# Reading substitutions in a minibinder against a Lachnospiraceae helix bundle

The target was a four helix bundle protein from Lachnospiraceae, or possibly one domain of it.

Target sequence: MPEEKQKSTPKFTYGNNYRRTRRETQFDTLDMAVSLKHKVSVYVMNDRYVPKRWRYINGKPAIDYARAIRDCISDSNDIFLNKEQTPERLSARALLQEKALSYCNKLQLQLMDIIAECEGATDDNMREVTDLLSDLIGKIIKWNKSDNDRISK

Starting binder sequence: PSEEIKALGSKKYIRAFRRGELSREEMKELLEKHEPVLKEHAKDRSSSGWFARALAKNIKLKLS

Structure prediction before any mutation:
Amino acid sequence: MPEEKQKSTPKFTYGNNYRRTRRETQFDTLDMAVSLKHKVSVYVMNDRYVPKRWRYINGKPAIDYARAIRDCISDSNDIFLNKEQTPERLSARALLQEKALSYCNKLQLQLMDIIAECEGATDDNMREVTDLLSDLIGKIIKWNKSDNDRISK
Amino acid sequence: PSEEIKALGSKKYIRAFRRGELSREEMKELLEKHEPVLKEHAKDRSSSGWFARALAKNIKLKLS
């Protein structure tokens, strides 16, 4: 009984907020990560932004980091947050969220390298990518906090 | 974004940092000069704002 109630307090579960939070967490974060990987791919495959001579060195790593973010989010989401989960699986779910944030930082550094090394890459033309990455980081942080509230004690 | 945020998030400063062209003293001076404006404009969602905050964060890490 006590171990099943691992949240610090029961969530206030009236209506719309509970449903919106659950729906948002379940789909929006992963959808955003999928979109980020697509936007990064489109950006670095544009020769005006990232010339072919830089594509392997600078372009591919950016795509790889965006893919890793998506994959960590997907894998974390596949570990369901319910009373049947062991502490080990709940820790694995949270670790994947932390790894997703770590890959977001690596993507940030890689985008700075692209800006530094590719003449056609500018902060202005990278706006869709940086906006989406910023929003995704916020979503992951909120998702982790929401999970902690549901699990905690 | 403010003109100071645009300058800090510009290709010039990002390039200098990533190429290792900033001395330790220059990095300290950049933070001291610009960190107050970054805090004032923490909600700036422009790409210049994003890169300015990224630059400051990574300079702090390198100095620590």

All structures and effects described here came from a computational model and remain unverified predictions.

## Mutant 1

Proline in place of the binder's Arg18 was predicted to be damaging. In the starting design, which served as the template, this helix 2 arginine lay against the target's Met112 and Ala116 and formed a salt bridge with Asp113. Proline lacks that charge and tends to disrupt helices, and either could explain why the model could not place the mutant reliably.

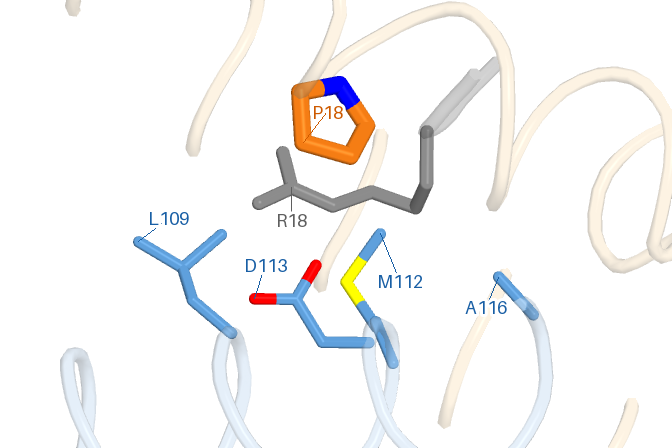
Proline in place of binder Arg18 near target Met112, Asp113 and Ala116, with the old side chain gray, the new one orange and target residues blue. The close-ups each come from a single predicted structure, whose polar contacts are dashed; only those that persist from model to model count as bonds in the text.

## Mutant 2

Histidine replaced the binder's Arg18, serine Phe51, lysine Ala54 and tyrosine Lys57, and predicted binding was reduced. On helix 4, Phe51 had nestled among the target's Leu111, Met112, Ile115, Asp123, Met126 and Thr130. Ala54 had touched target Gln108, while Lys57 had hydrogen-bonded to Asn105 and Gln108. The mutant's position was uncertain, and no single substitution could be blamed.

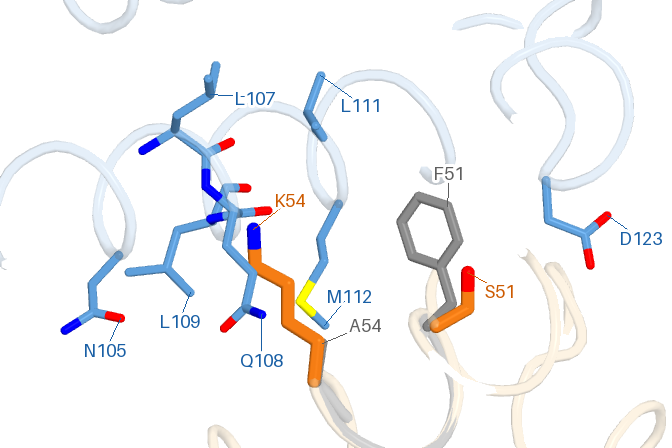
Serine and lysine in place of binder Phe51 and Ala54, overlaid on the template's pose near target Gln108, Leu111 and Met112.

## Mutant 3

Alanine in place of the binder's Leu55 was expected to hurt. This helix 4 leucine had rested against the target's Met112. The model gave no dependable complex, but a methyl group was probably too short to cover that hydrophobic side chain.

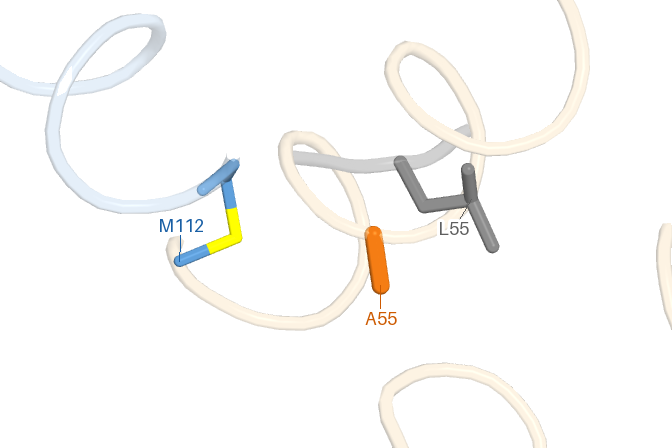
Alanine in place of binder Leu55, beside target Met112.

## Mutant 4

With threonine in place of the binder's Phe51, predicted binding was reduced. The ring had occupied the largely hydrophobic patch around the target's Leu111, Met112, Ile115 and Met126. A small, partly polar side chain would leave much of it unfilled, which may be why no clear binding arrangement emerged.

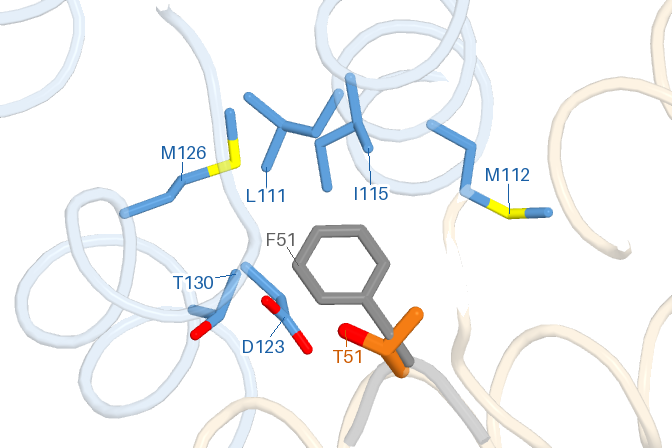
Threonine in place of binder Phe51, among target Leu111, Met112, Ile115 and Met126.

## Mutant 5

Histidine in place of the binder's Phe51 was predicted to be damaging, and the docking was uncertain. Histidine keeps a flat ring, but a smaller one whose nitrogens need polar partners. Together with the threonine result, this suggested that the patch favored hydrophobic bulk.

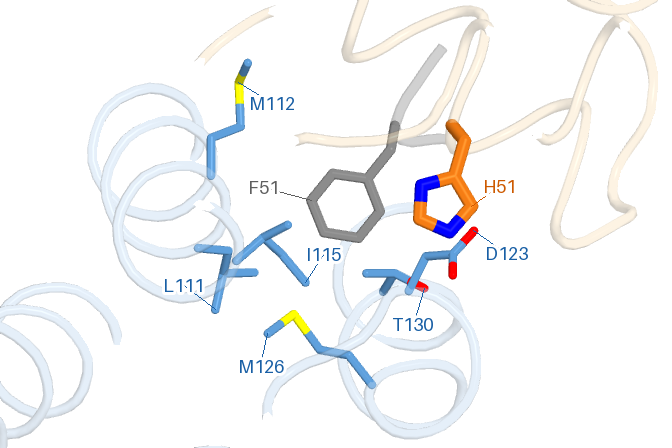
Histidine in place of binder Phe51, overlaid on the template's pose among target Leu111, Met112, Ile115 and Met126.

## Mutant 6

Leucine in place of the binder's Arg45, combined with serine in place of Ala54, was expected to hurt. From its loop, Arg45 had formed a salt bridge with the target's Asp135, which leucine cannot do. Serine added a hydroxyl where alanine had met target Gln108. Without a reliable complex or separate tests, the two effects could not be untangled.

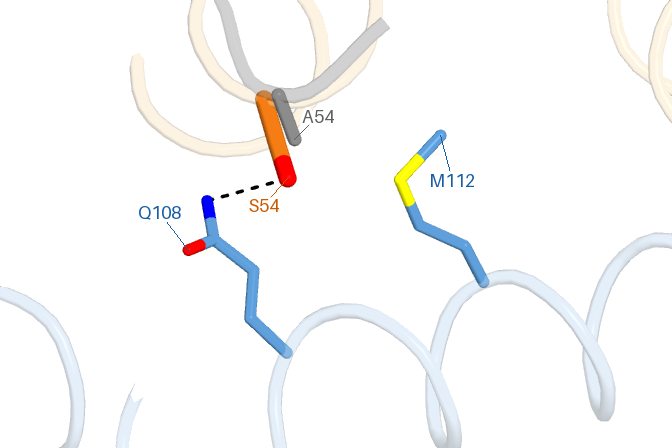
Serine in place of binder Ala54, near target Gln108 and Met112.

## Mutant 7

The binder received tyrosine in place of Lys11, threonine in place of Phe51, tryptophan in place of Leu55 and alanine in place of Lys57. Predicted binding was reduced. Lys11, on helix 2, had lain along the target's Ile115 and Glu119 and hydrogen-bonded to the backbone of Ile115, Cys118 and Ala121, a job well suited to a flexible chain with an amino tip. No trustworthy complex emerged, and because Thr51 was unfavorable alone, little could be inferred about the others.

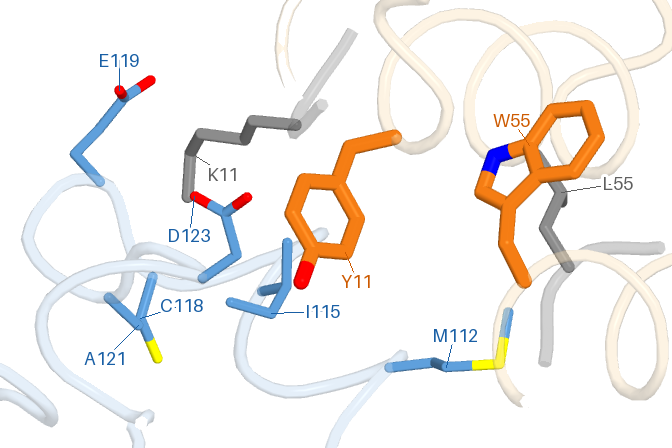
Tyrosine and tryptophan in place of binder Lys11 and Leu55, overlaid on the template's pose near target Met112, Ile115, Cys118 and Glu119.

## Mutant 8

Threonine in place of the binder's Asn58 was predicted to be damaging. This helix 4 asparagine had only grazed the target's Gln108, Leu109 and Met112, and the mutant could not be placed with confidence, so contacts did not explain the result. Threonine's branching near the backbone may have suited the helix poorly.

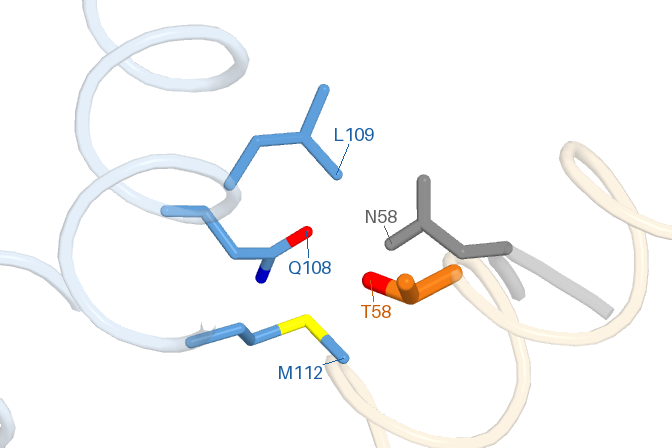
Threonine in place of binder Asn58, overlaid on the template's pose near target Gln108, Leu109 and Met112.

## Mutant 9

Tyrosine replaced the binder's Arg18, arginine Phe51, glycine Ala54 and leucine Lys57, a combination expected to hurt. It gave up the groups that had bonded to the target's Asp113, Asn105 and Gln108, put a charge where the hydrophobic ring had been, and introduced a flexible glycine into helix 4. Any of these could have contributed, and the mutant's placement was unresolved.

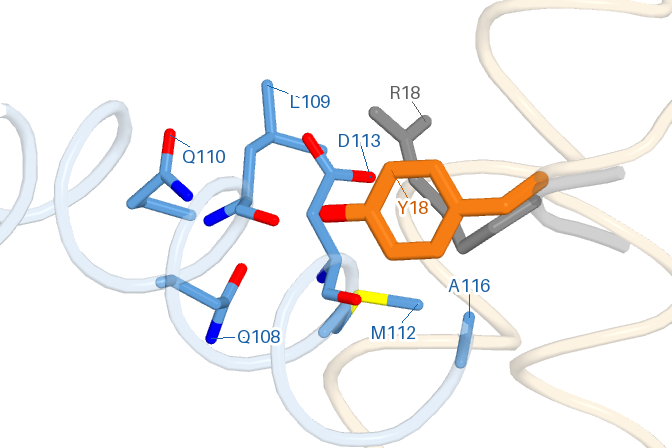
Tyrosine in place of binder Arg18, overlaid on the template's pose near target Leu109, Met112, Asp113 and Ala116.

## Mutant 10

Aspartate in place of the binder's Asn58 was predicted to be tolerated, leaving the outcome about unchanged. Unlike threonine, aspartate preserves asparagine's shape, which may have sufficed at the edge of the interface. Its contacts could not be read reliably, however, and the starting design remained the template.

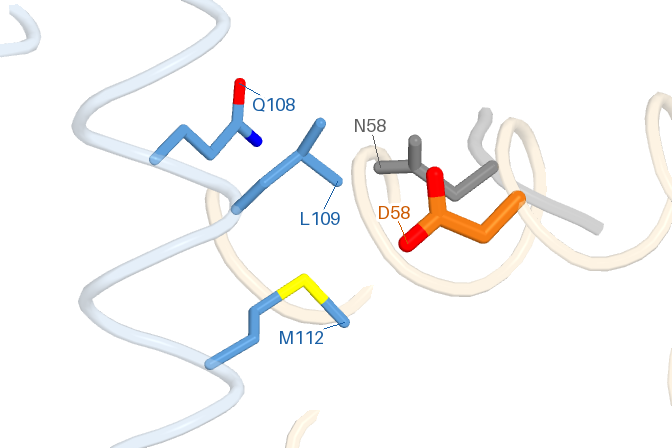
Aspartate in place of binder Asn58, near target Gln108, Leu109 and Met112.

## Mutant 11

Leucine in place of the binder's Arg15 and methionine in place of Ser47 together reduced predicted binding. Arg15, on helix 2, had touched the target's Ala116 and paired with Glu119. Ser47, on helix 4, had sat against target Asp123 and Arg127, hydrogen-bonding to Thr130 and the Asp123 backbone. Both replacements lacked the matching polar groups, though the uncertain complex did not reveal which mattered more.

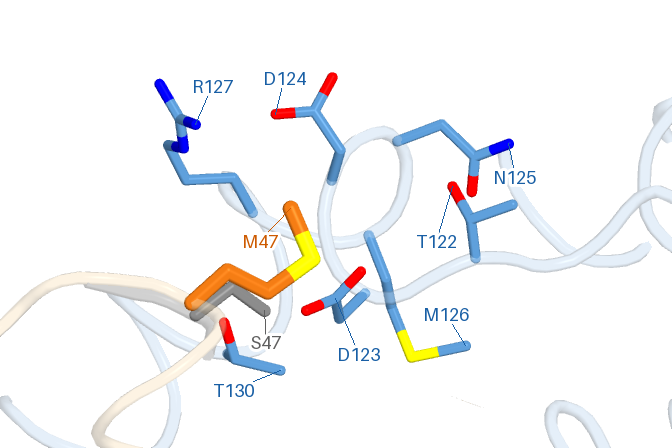
Methionine in place of binder Ser47, overlaid on the template's pose near target Asp123, Arg127 and Thr130.

## Mutant 12

Serine in place of the binder's Gly9 was predicted to be advantageous. The helix 1 glycine had scarcely reached the target's Asp123, whereas serine formed a hydrogen bond with it, probably the source of the gain. Elsewhere, binder Arg19 gained a salt bridge with target Glu117, while Arg18 lost contact with target Ala116 and Arg45 lost its bridge to Asp135. This mutant became the template.

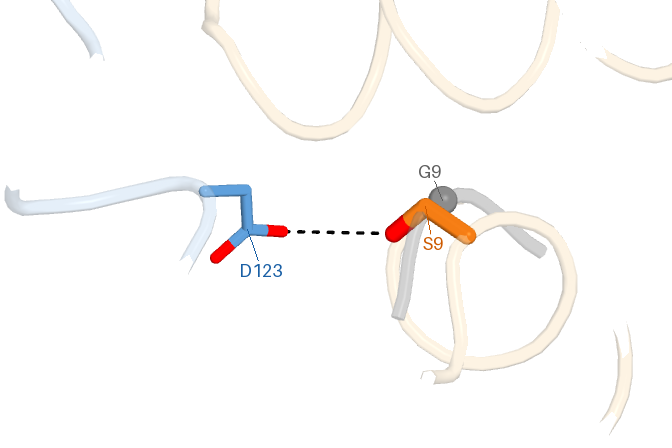
Serine in place of binder Gly9, beside target Asp123.

## Mutant 13

With tyrosine in place of the binder's Phe17, predicted binding was sharply reduced. Both rings lay against the target's Met112 from helix 2, so that contact did not explain the drop. The binder's Ser9 and Arg19 lost their bonds to target Asp123 and Glu117, although Lys11 gained a hydrogen bond to the target's Glu119 backbone and Arg45 recovered Asp135. The added hydroxyl may have shifted how the binder sat.

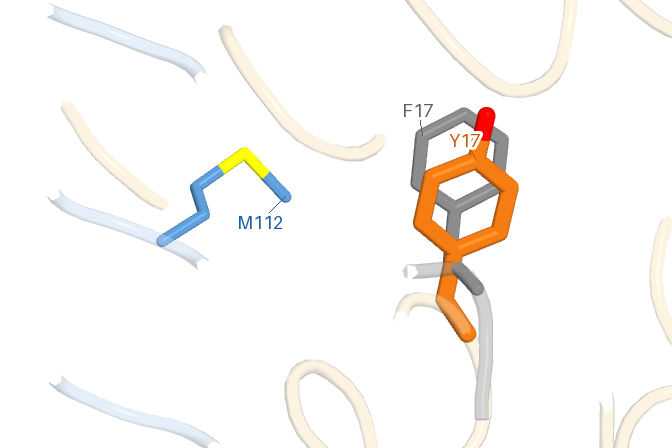
Tyrosine in place of binder Phe17, beside target Met112.

## Mutant 14

Tyrosine in place of the binder's Arg18, this time alone, was predicted to be severely damaging. In the template, arginine lay along the target's Leu109 and Met112 and paired with Asp113. The mutant had no dependable placement, but tyrosine, like proline, could offer a nonpolar surface without the charge, suggesting that the salt bridge mattered.

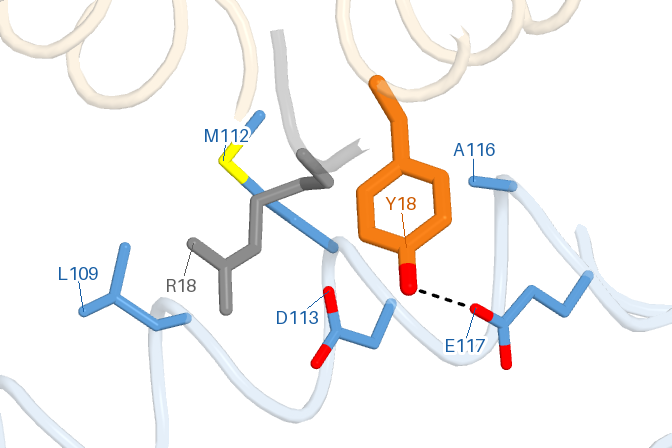
Tyrosine in place of binder Arg18, near target Leu109, Met112 and Asp113.

## Mutant 15

Methionine in place of the binder's Trp50 was expected to hurt considerably. This helix 4 tryptophan had spread across the target's Gln108, Leu111, Thr130 and Leu133. Methionine is hydrophobic too, but a thin, flexible chain may have been a poor substitute for a flat ring. The model settled on no convincing complex.

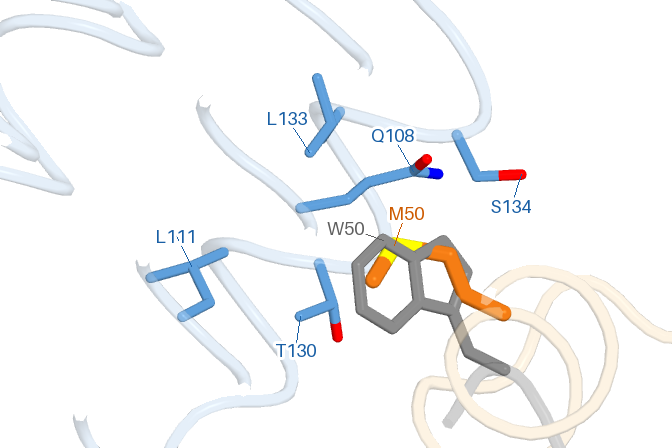
Methionine in place of binder Trp50, among target Gln108, Leu111, Thr130 and Leu133.

## Mutant 16

Asparagine replaced the binder's Ser9, serine Ile14, glutamine Ser47 and leucine Phe51, and predicted binding was greatly reduced. Ile14, on helix 2, had covered the target's Met112 and Ile115. The mutant thus shrank hydrophobic side chains while enlarging serines that had bonded to target Asp123. Its position was uncertain, and the cost could not be assigned to any one substitution.

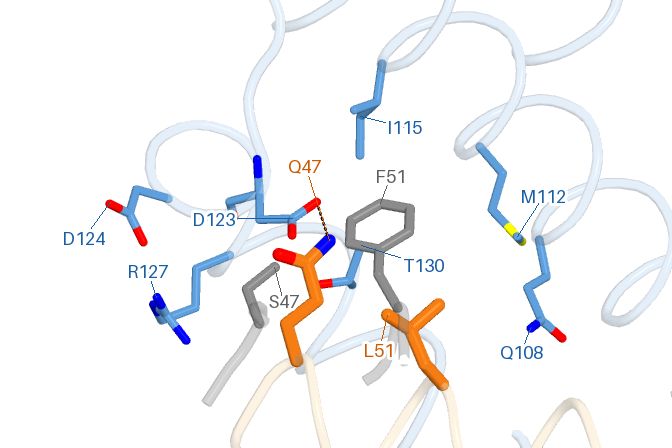
Glutamine and leucine in place of binder Ser47 and Phe51, near target Met112, Ile115, Asp123 and Thr130.

## Mutant 17

Glycine in place of the binder's Ala16, with phenylalanine in place of Trp50, was predicted to be highly advantageous. Position 16, on helix 2, had no lasting target contact before or after. Phe50 still met the target's Gln108, Thr130 and Leu133, though no longer Leu111. A compact ring may have fitted better than either tryptophan or methionine, but no new contact explained the gain, and glycine's share was unknown. Both substitutions entered the template.

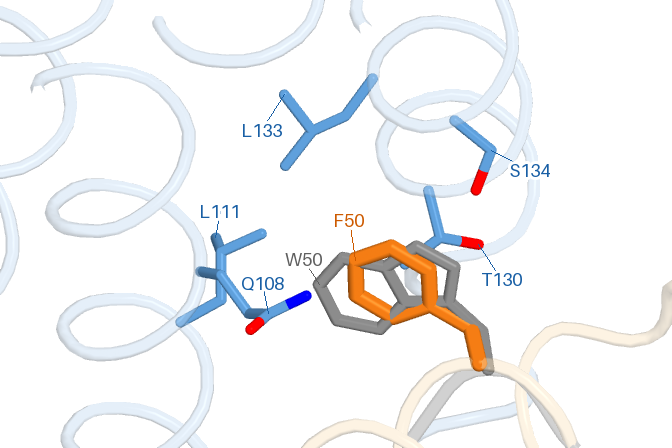
Phenylalanine in place of binder Trp50, near target Gln108, Leu111, Thr130 and Leu133.

## Mutant 18

Glutamate replaced the binder's Ala7, tyrosine His34, leucine Ala54 and lysine Leu61, and predicted binding was improved. Positions 7, 34 and 61, on helices 1, 3 and 4, made no persistent target contact in either form. Leu54 kept alanine's contact with the target's Gln108 and also reached Met112, while binder Leu55 lost Met112 and Lys57 lost its hydrogen bond to Gln108. Leucine's longer hydrophobic reach plausibly helped, but it was not tested alone. All these substitutions were kept.

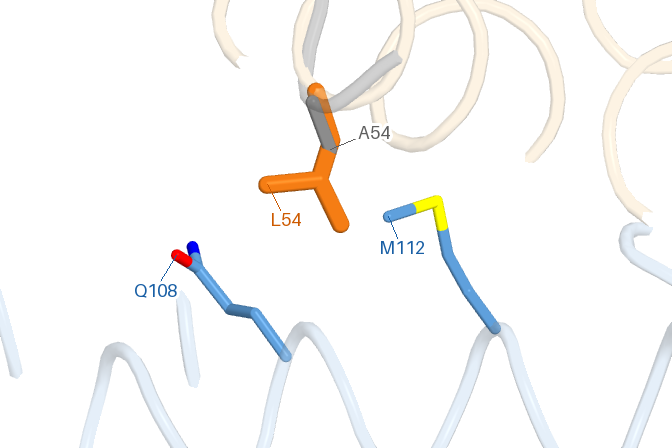
Leucine in place of binder Ala54, beside target Gln108 and Met112.

## What the predictions favored

Mutant 18 was the best design overall, with a confidently modelled interface and predicted binding far better than at the start. It carried Glu7, Ser9, Gly16, Tyr34, Phe50, Leu54 and Lys61.

Final binder sequence: PSEEIKELSSKKYIRGFRRGELSREEMKELLEKYEPVLKEHAKDRSSSGFFARLLAKNIKKKLS

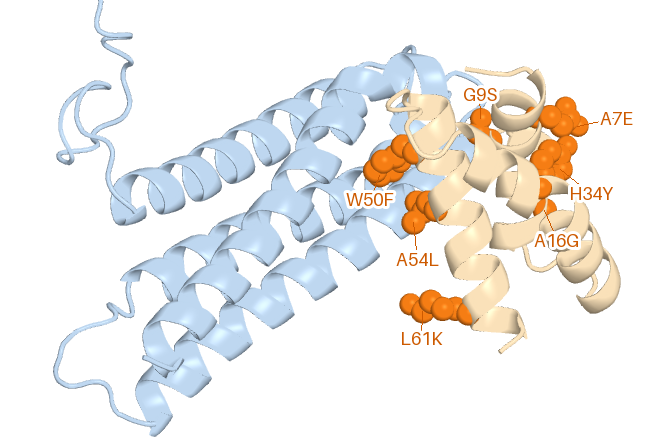
The final complex, with the target pale blue, the binder pale orange and side chains that differ from the start as orange spheres.

The predictions favored a hydrophobic center over the target's Leu111, Met112, Ile115 and Met126. The binder's Phe51 filled this patch, flanked by aliphatic Ile14 and Leu54, while the ring of Phe50 lay against target Gln108 and Thr130.

Around that center, positive side chains met the target's acids: binder Arg18 paired with Asp113, Arg15 with Glu119, Arg19 with Glu117, Lys6 with Asp124 and Arg45 with Asp135. Binder Lys11 bonded to the target backbone at Ile115, Cys118 and Ala121, and small hydroxyl side chains at binder positions 9, 47 and 48 bonded to target Asp123. Many of these roles rested on modelled contacts rather than isolated substitutions.

In the binder, the single substitutions argued against smaller, more polar residues at 51, proline or tyrosine at 18, methionine at 50, tyrosine at 17, alanine at 55 and threonine at 58. Overall, the predictions favored keeping the hydrophobic center well filled and free of added polar groups, with positive charges and serines facing the acidic rim.